# Swapping residues in an antibody against ketohydroxyglutarate aldolase

The target is ketohydroxyglutarate aldolase from Actinopolyspora: MTDEVVVTVHDEWLDHIDTVVQRLRRIGMRVDRVLELVGMITGSLASEYFDDARAVPGVVAVERGETLRIPPGENQ

The starting antibody Fv, with heavy and light chains each numbered sequentially: VH: QITLKESGPTLVKPTQTLTLTCTVSGFQLTDFDVHWIRQPPGKALEWLGVIFAAGSKNYNAAFMSRLTITKDNSKNQVVLTMNNMDPVDTATYYCARNLDDSGALAYWGQGTLVTVSS VL: DIQMTQSPSSLSASVGDRVTITCKASQDIENELAWYQQKPGKAPKLLIYDASDRHTGVPDRFSGSGYGTDFTFTISSLQPEDIATYFCQQDYQPPFTFGQGTKLEIK

This is the structural model for those sequences.
Amino acid sequence: MTDEVVVTVHDEWLDHIDTVVQRLRRIGMRVDRVLELVGMITGSLASEYFDDARAVPGVVAVERGETLRIPPGENQ
Amino acid sequence: QITLKESGPTLVKPTQTLTLTCTVSGFQLTDFDVHWIRQPPGKALEWLGVIFAAGSKNYNAAFMSRLTITKDNSKNQVVLTMNNMDPVDTATYYCARNLDDSGALAYWGQGTLVTVSS
Amino acid sequence: DIQMTQSPSSLSASVGDRVTITCKASQDIENELAWYQQKPGKAPKLLIYDASDRHTGVPDRFSGSGYGTDFTFTISSLQPEDIATYFCQQDYQPPFTFGQGTKLEIK
Repeated sequence: MTDEVVVTVHDEWLDHIDTVVQRLRRIGMRVDRVLELVGMITGSLASEYFDDARAVPGVVAVERGETLRIPPGENQ
Repeated sequence: QITLKESGPTLVKPTQTLTLTCTVSGFQLTDFDVHWIRQPPGKALEWLGVIFAAGSKNYNAAFMSRLTITKDNSKNQVVLTMNNMDPVDTATYYCARNLDDSGALAYWGQGTLVTVSS
Repeated sequence: DIQMTQSPSSLSASVGDRVTITCKASQDIENELAWYQQKPGKAPKLLIYDASDRHTGVPDRFSGSGYGTDFTFTISSLQPEDIATYFCQQDYQPPFTFGQGTKLEIK
């Protein structure tokens, strides 16, 4: 079962956010939006991989989307 | 120097369980993912699965019911277990590690041919 | 699952020829594509990653290009030691599927 998630990226990694996105996708995250200015990556991920996502360099937090949901209308 | 080496039996009978060990050197299993790939003689490479640095696994759905990948970080070992072997599972089995900044597989073991035959 | 289709399945060329192999993904994989060389009895060797970046130690005659679904691998001037089977692989998302391979022979 996959959950909607928001991944928060450390400020020092914002210039390398594409690398964080690629790493998350390889773990199995489906990435919907990348909000470079605020350092957030939204998408879906099976809950069994949350710890792997948290271990990705540059990741500060992995939370279910209802906690940190991004307003509709942003495209990345 | 980064190395990976597969070891285990080279002949397995149908219905038996295959166990292969990938012994790694030159990097920590806590830092990198290790993949298993196989290649039937004269055929394409077939991705079997991965064990991630943090310990979770992802398996190719075609093998998911009979495939297990585990590791022991302190022993530098990644173990593939495949139940209920069949002659169609005859292949060279490889373990491999990705590049630092890419999912591309830069480091491969030499491979081990496993024959499944009566 | 993302399917990777290589063309051609086999190829014969002369030393000095320009060789081109293509790989098509069944969905957008951005630039997350790798090319491997495999000689008989040996493990695959990574040549190109991220569609166009040469791995360390790979000669300049090997190159790659593409983005999205259509990718090209080129050997600018074929050498005798380039006899091998070549594979593409997407590393965009699991399962990390390979193309079926292109067997390259020298005339």

All structures and binding outcomes here are a model's predictions, and none comes from an experiment.

## Heavy S56I + S102A + G103L + light Q93T

How do these swaps, spread over three loops, compare with the start?

Prediction: The mutant scores far below the start, which is kept. Heavy Ser56 originally packs against target Tyr49 and hydrogen-bonds to target Asp52 and the Glu48 backbone. Isoleucine lacks its hydroxyl, a plausible cost, though the other swaps, near target Arg25 and Arg26, may share the blame. The model finds no reliable arrangement for the mutant.

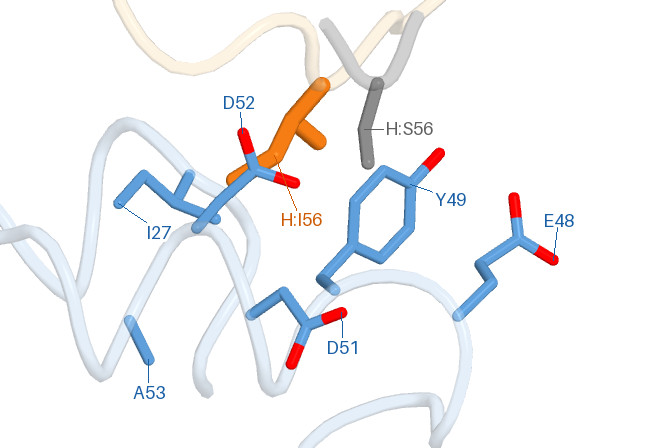
Heavy S56I overlaid on the earlier pose, with the old side chain gray, the new one orange and target residues, including Glu48, Tyr49 and Asp52, blue. Dashes in these pictures mark polar contacts in a single prediction; the discussion ignores those that don't recur across predictions.

## Heavy F52Q + G55R + light E32Y + Y92K

What happens when two aromatic residues turn polar and positive charge is added?

Prediction: Binding is expected to be much weaker. Heavy Phe52 rests on target Ile27, Tyr49 and Asp52, while light Glu32 and Tyr92 hydrogen-bond to target Gln22 and Arg25, respectively. Disturbing both patches may be why the mutant cannot be placed with confidence.

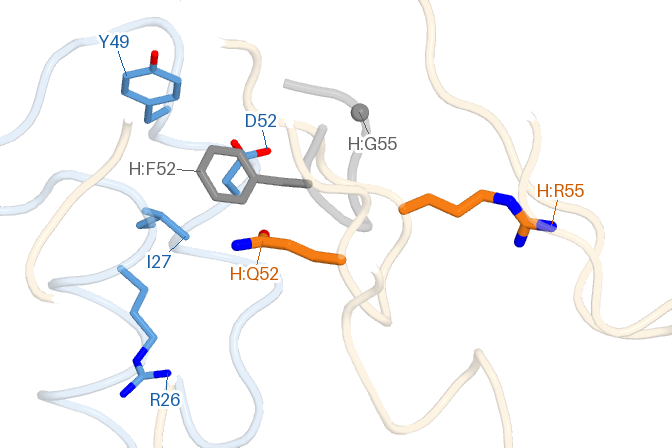
Heavy F52Q + G55R beside target Ile27, Tyr49 and Asp52.

## Heavy D33Q + G103D

What if a negative charge moves from CDR-H1 to CDR-H3?

Prediction: This mutant is far less likely to bind, by the model, and its placement is uncertain. Heavy Asp33 has no lasting target contact, and heavy Gly103 only grazes target Arg26. Aspartate could attract arginine, but may lack room here.

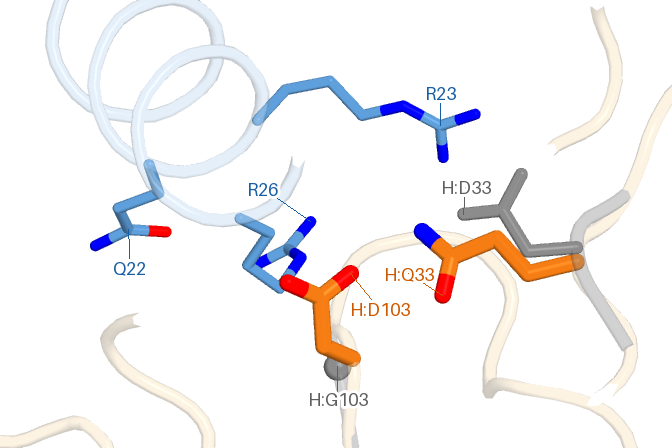
Heavy D33Q + G103D overlaid on the earlier pose near target Gln22, Arg23 and Arg26.

## Heavy K57L + light Q93D

How does leucine in CDR-H2 fare alongside aspartate in CDR-L3?

Prediction: The pair scores far below the start, with no dependable complex. Heavy Lys57 bonds to target Tyr49 through its backbone, which leucine also has, and light Gln93 merely brushes target Arg25. These contacts do not explain the drop.

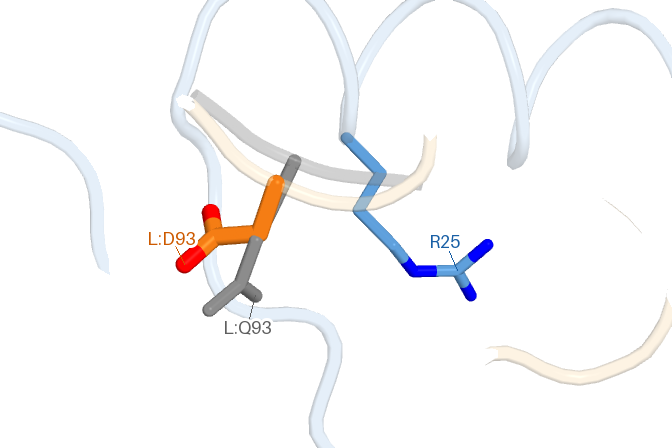
Light Q93D overlaid on the earlier pose beside target Arg25.

## Heavy A54K + light P94Q

What do longer, polar side chains do in CDR-H2 and CDR-L3?

Prediction: The mutant is predicted to bind far more weakly, so the start remains the best design so far. Heavy Ala54 lies against target Asp52, and light Pro94 against target Arg26 and Gly28. The new contacts are uncertain, but losing proline's rigid ring may loosen its loop.

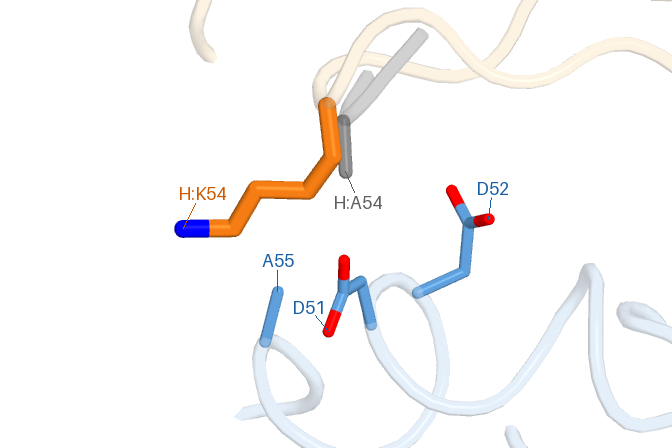
Heavy A54K overlaid on the earlier pose near target Asp51, Asp52 and Ala55.

## Heavy A54K + N58I

What if the same lysine is paired with isoleucine in CDR-H2?

Prediction: This mutant is predicted to bind more tightly, and both swaps carry forward. Heavy Lys54 reaches target Ala55 as well as Asp52, bringing positive charge to an acidic patch. Where heavy Asn58 only skims target Tyr49, isoleucine packs against it and target Ile27, a good hydrophobic match. Light Gln93 also settles against target Arg25. Neither swap is isolated, but light P94Q now looks the likelier cause of the previous loss.

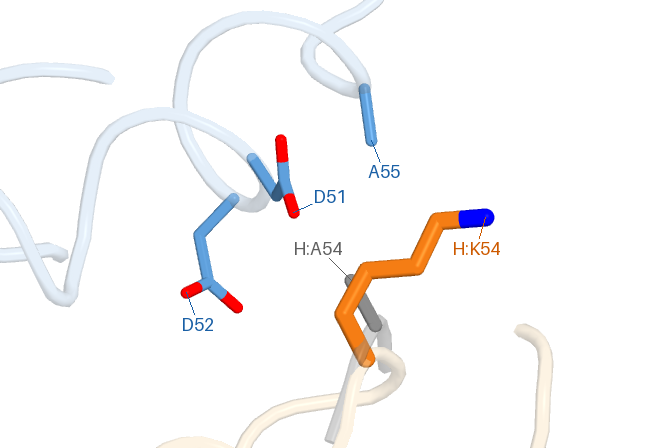
Heavy A54K beside target Asp51, Asp52 and Ala55.

## Heavy S56Y + S102A

What follows from replacing serines in CDR-H2 and CDR-H3?

Prediction: The mutant scores far below the best design so far and has no trustworthy placement. Heavy Ser102 hardly meets target Arg26, so suspicion falls on heavy Ser56. Tyrosine keeps a hydroxyl, but probably holds it too far out to bond with target Glu48 and Asp52.

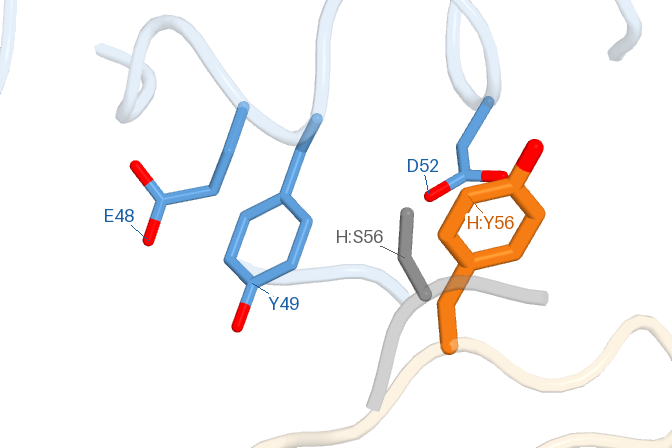
Heavy S56Y beside target Glu48, Tyr49 and Asp52.

## Heavy G103Y + light Y92R

What if CDR-H3 gains a tyrosine while CDR-L3 trades one for arginine?

Prediction: A much weaker binder is expected, with no clear docking position. Light Tyr92 lies against target Arg25, where another arginine could be repelled. A ring replacing heavy Gly103 might also crowd target Arg26.

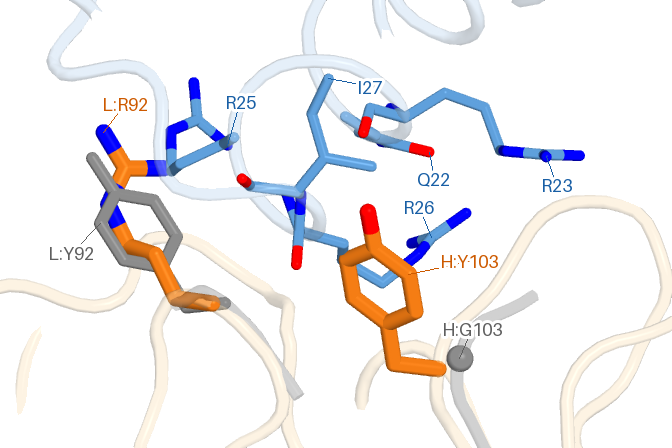
Heavy G103Y + light Y92R overlaid on the earlier pose near target Arg25 and Arg26.

## Heavy K54N + K57W

How does the design respond to replacing these CDR-H2 lysines?

Prediction: Binding becomes far less likely, by the model, and the new contacts are unresolved. Heavy Lys54 packs against target Asp52 and Ala55, and the heavy Lys57 backbone bonds to target Tyr49. Removing both charges may reduce attraction to this acidic region.

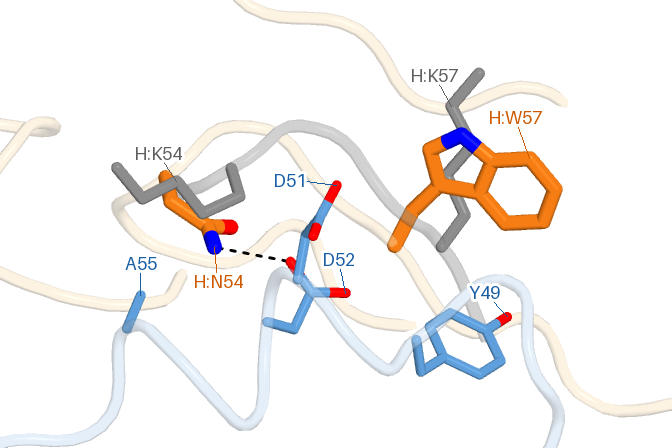
Heavy K54N + K57W beside target Tyr49, Asp52 and Ala55.

## Heavy G55R + light P94N

What happens when a loop glycine and a loop proline become polar residues?

Prediction: The mutant scores far lower, without a convincing complex. Heavy Gly55 has no stable contact, whereas light Pro94 sits against target Arg26 and Gly28. Glycine permits unusual backbone angles and proline restricts the backbone, so either swap could reshape a loop.

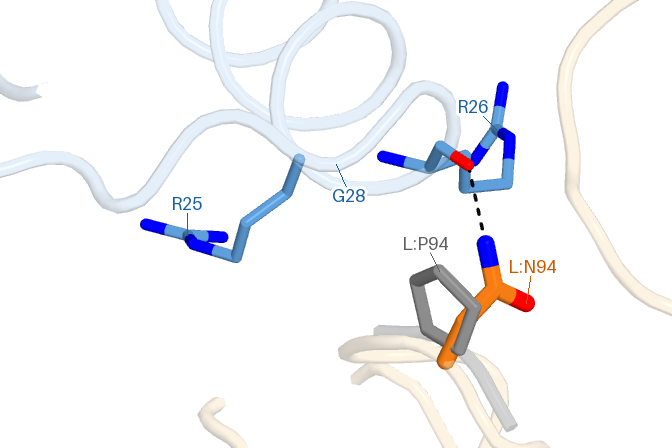
Light P94N beside target Arg25, Arg26 and Gly28.

## Heavy G103W + light D91Y

What if CDR-H3 and CDR-L3 each receive an aromatic side chain?

Prediction: The pair is predicted to bind much more weakly. Heavy Gly103 and light Asp91 each only brush target Arg26, and the model cannot place their replacements reliably. Tryptophan may be too bulky for a glycine's spot, though this mutant cannot separate the two swaps.

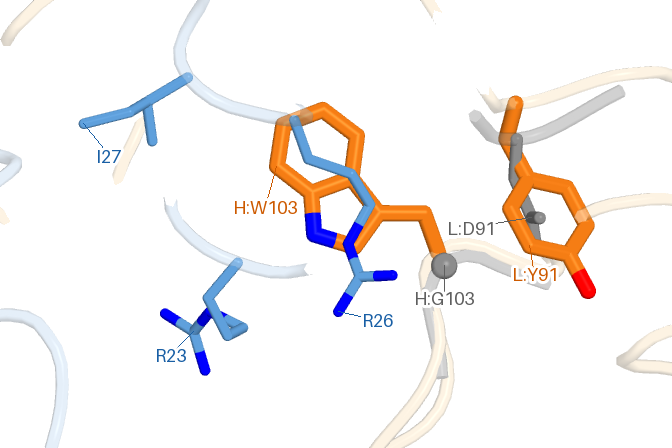
Heavy G103W + light D91Y overlaid on the earlier pose near target Arg23, Arg26 and Ile27.

## Heavy D31S + F52L

What do smaller side chains do in CDR-H1 and CDR-H2?

Prediction: The mutant is expected to be a stronger binder and becomes the best design so far. Heavy Leu52 keeps phenylalanine's packing against target Ile27 and Asp52 but gives up Tyr49. A smaller hydrophobic residue may fit better alongside heavy Ile58. Heavy position 31 makes no lasting contact before or after, though removing its charge could matter.

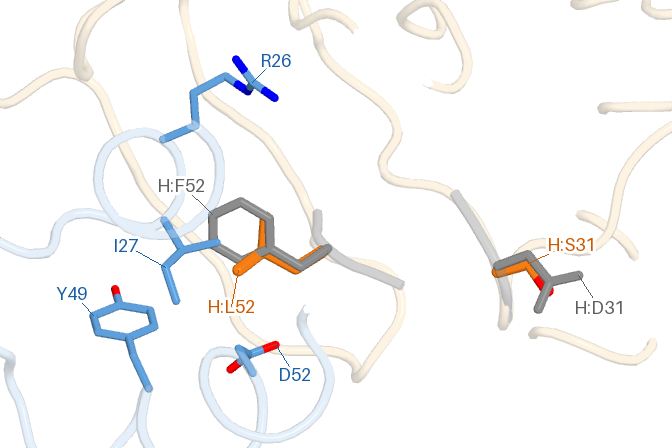
Heavy D31S + F52L, shown with target Ile27, Tyr49 and Asp52.

## Heavy K57A + light P94V

How do small hydrophobic residues fare in place of lysine and proline?

Prediction: This mutant scores below the best design so far. Light Val94 stays against target Arg26 and gains backbone hydrogen bonds to target Arg25 and Arg30, but leaves Gly28. Meanwhile heavy Ala57 loses the bond to target Tyr49, and heavy Leu52 and Ser56 stop packing against target Ile27 and Tyr49, respectively. The losses apparently outweigh the gains.

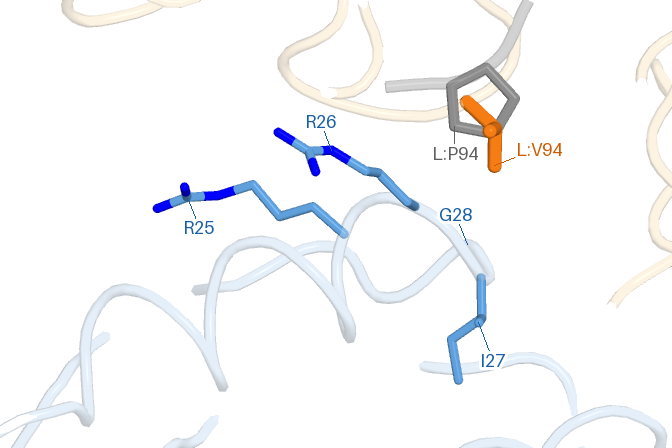
Light P94V beside target Arg25, Arg26 and Gly28.

## Heavy I58R + light N31G

What comes of arginine in CDR-H2 together with glycine in CDR-L1?

Prediction: Weaker binding is expected, and neither swap is kept. Heavy Arg58 still lies against target Tyr49, but trades isoleucine's packing with target Ile27 for a hydrogen bond to its backbone, perhaps a poor exchange on a hydrophobic patch. Light Gly31 also loses asparagine's faint contact with target Gln22.

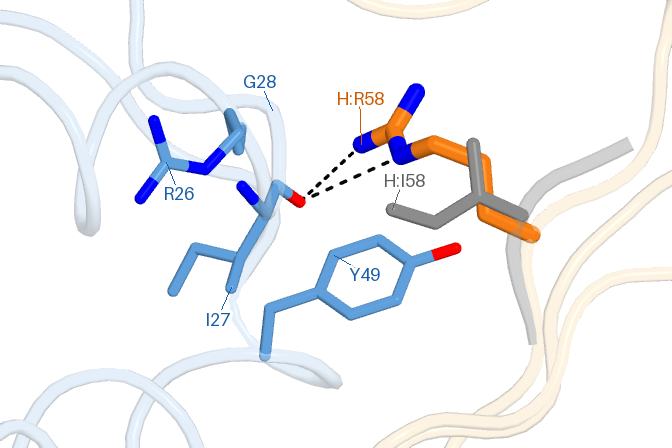
Heavy I58R beside target Ile27 and Tyr49.

## Light Y92R + P94N

What if these CDR-L3 swaps are made together?

Prediction: The mutant is far less likely to bind, by the model, which settles on no credible complex. Light Tyr92 rests against target Arg25, and light Pro94 against target Arg26 and Gly28. Charge repulsion and a looser loop could both contribute.

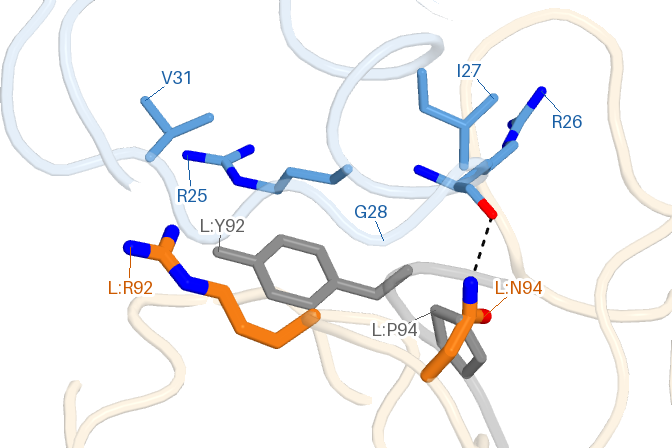
Light Y92R + P94N beside target Arg25, Arg26 and Gly28.

## Heavy K57V + G103Y

How does valine in CDR-H2 combine with tyrosine in CDR-H3?

Prediction: The pair scores far below the best design so far. Heavy Val57 keeps the backbone bond to target Tyr49. Heavy Tyr103 presses against target Arg26, which loses its salt bridge to light Glu32 and its packing with light Phe96, suggesting that the ring displaces better partners. Heavy Leu52 also leaves target Ile27, while light Gln93 reaches target Arg30.

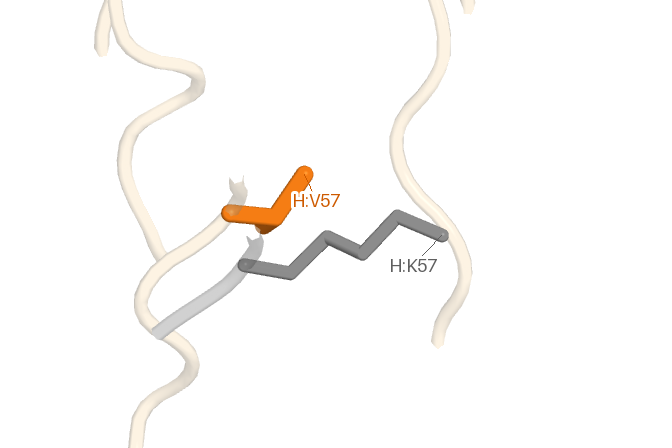
Heavy K57V, with no target residue near enough to be drawn.

## Heavy A53V + N98E + D100P + light D91Y

What happens when both CDR3 loops change along with a CDR-H2 alanine?

Prediction: Tighter binding is predicted, and all these swaps carry forward. Heavy Pro100 makes a backbone hydrogen bond to target Arg23, and light Tyr91 lays its ring against target Arg26, where the old aspartates only graze those arginines. Heavy positions 53 and 98 have no persistent contact either way. No single swap can take the credit, but heavy G103W now seems the likelier culprit in the earlier light D91Y mutant.

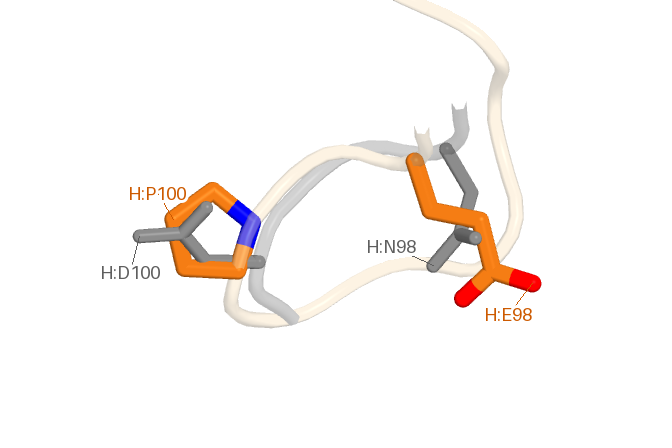
Heavy N98E + D100P, with no target residue near enough to be drawn.

## Light Y91I + P94G

What do isoleucine and glycine do in place of these CDR-L3 rings?

Prediction: The mutant is expected to be a far weaker binder and is set aside. Light Tyr91 and Pro94 both pack against target Arg26, whereas isoleucine hardly reaches it and glycine holds no contact. Light Tyr92 also loses its hydrogen bond to target Arg25, possibly because the loop shifts.

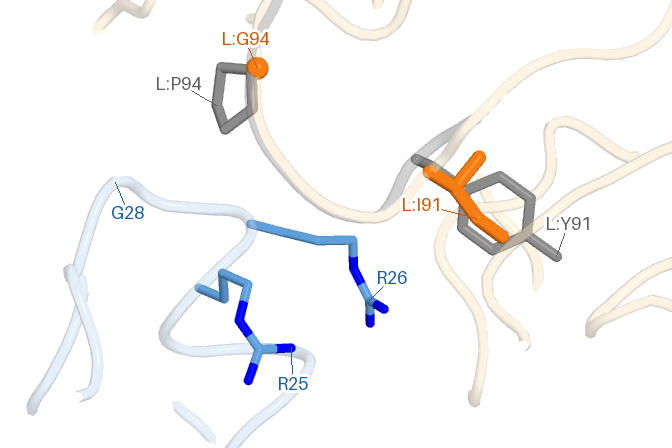
Light Y91I + P94G beside target Arg25, Arg26 and Gly28.

## What this target wants from a binder

The best design overall scores far above the start and carries heavy D31S + F52L + A53V + A54K + N58I + N98E + D100P + light D91Y.

Its sequence: VH: QITLKESGPTLVKPTQTLTLTCTVSGFQLTSFDVHWIRQPPGKALEWLGVILVKGSKIYNAAFMSRLTITKDNSKNQVVLTMNNMDPVDTATYYCARELPDSGALAYWGQGTLVTVSS VL: DIQMTQSPSSLSASVGDRVTITCKASQDIENELAWYQQKPGKAPKLLIYDASDRHTGVPDRFSGSGYGTDFTFTISSLQPEDIATYFCQQYYQPPFTFGQGTKLEIK

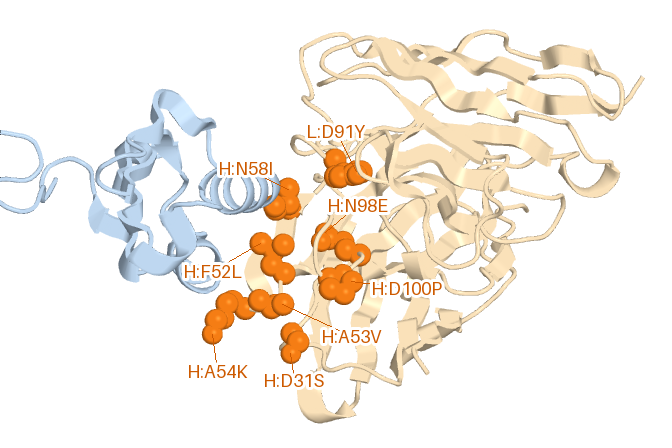
The whole final complex, with the target pale blue, the binder pale orange and side chains that differ from the start as orange spheres.

In CDR-H2, the predictions favor hydrophobic heavy Leu52 and Ile58 against target Ile27, and positive heavy Lys54 beside target Asp52. They also favor the small hydroxyl side chain of heavy Ser56, bonding to target Glu48 and Asp52, and keeping heavy Lys57, whose backbone holds target Tyr49.

Around the target's arginine-rich helix, they favor acids and rings. Light Glu30 and Glu32 form salt bridges with target Arg25 and Arg26, respectively. Light Tyr92 and Gln93 cover target Arg25, light Tyr91, Pro94 and Phe96 surround target Arg26, and the heavy Pro100 backbone bonds to target Arg23.

The predictions argue against enlarging heavy Ser56 or Gly103, replacing light Pro94, or putting positive charge at light position 92. Every mutant with such a change scores lower, though each also carries other swaps, so these lessons remain inferences.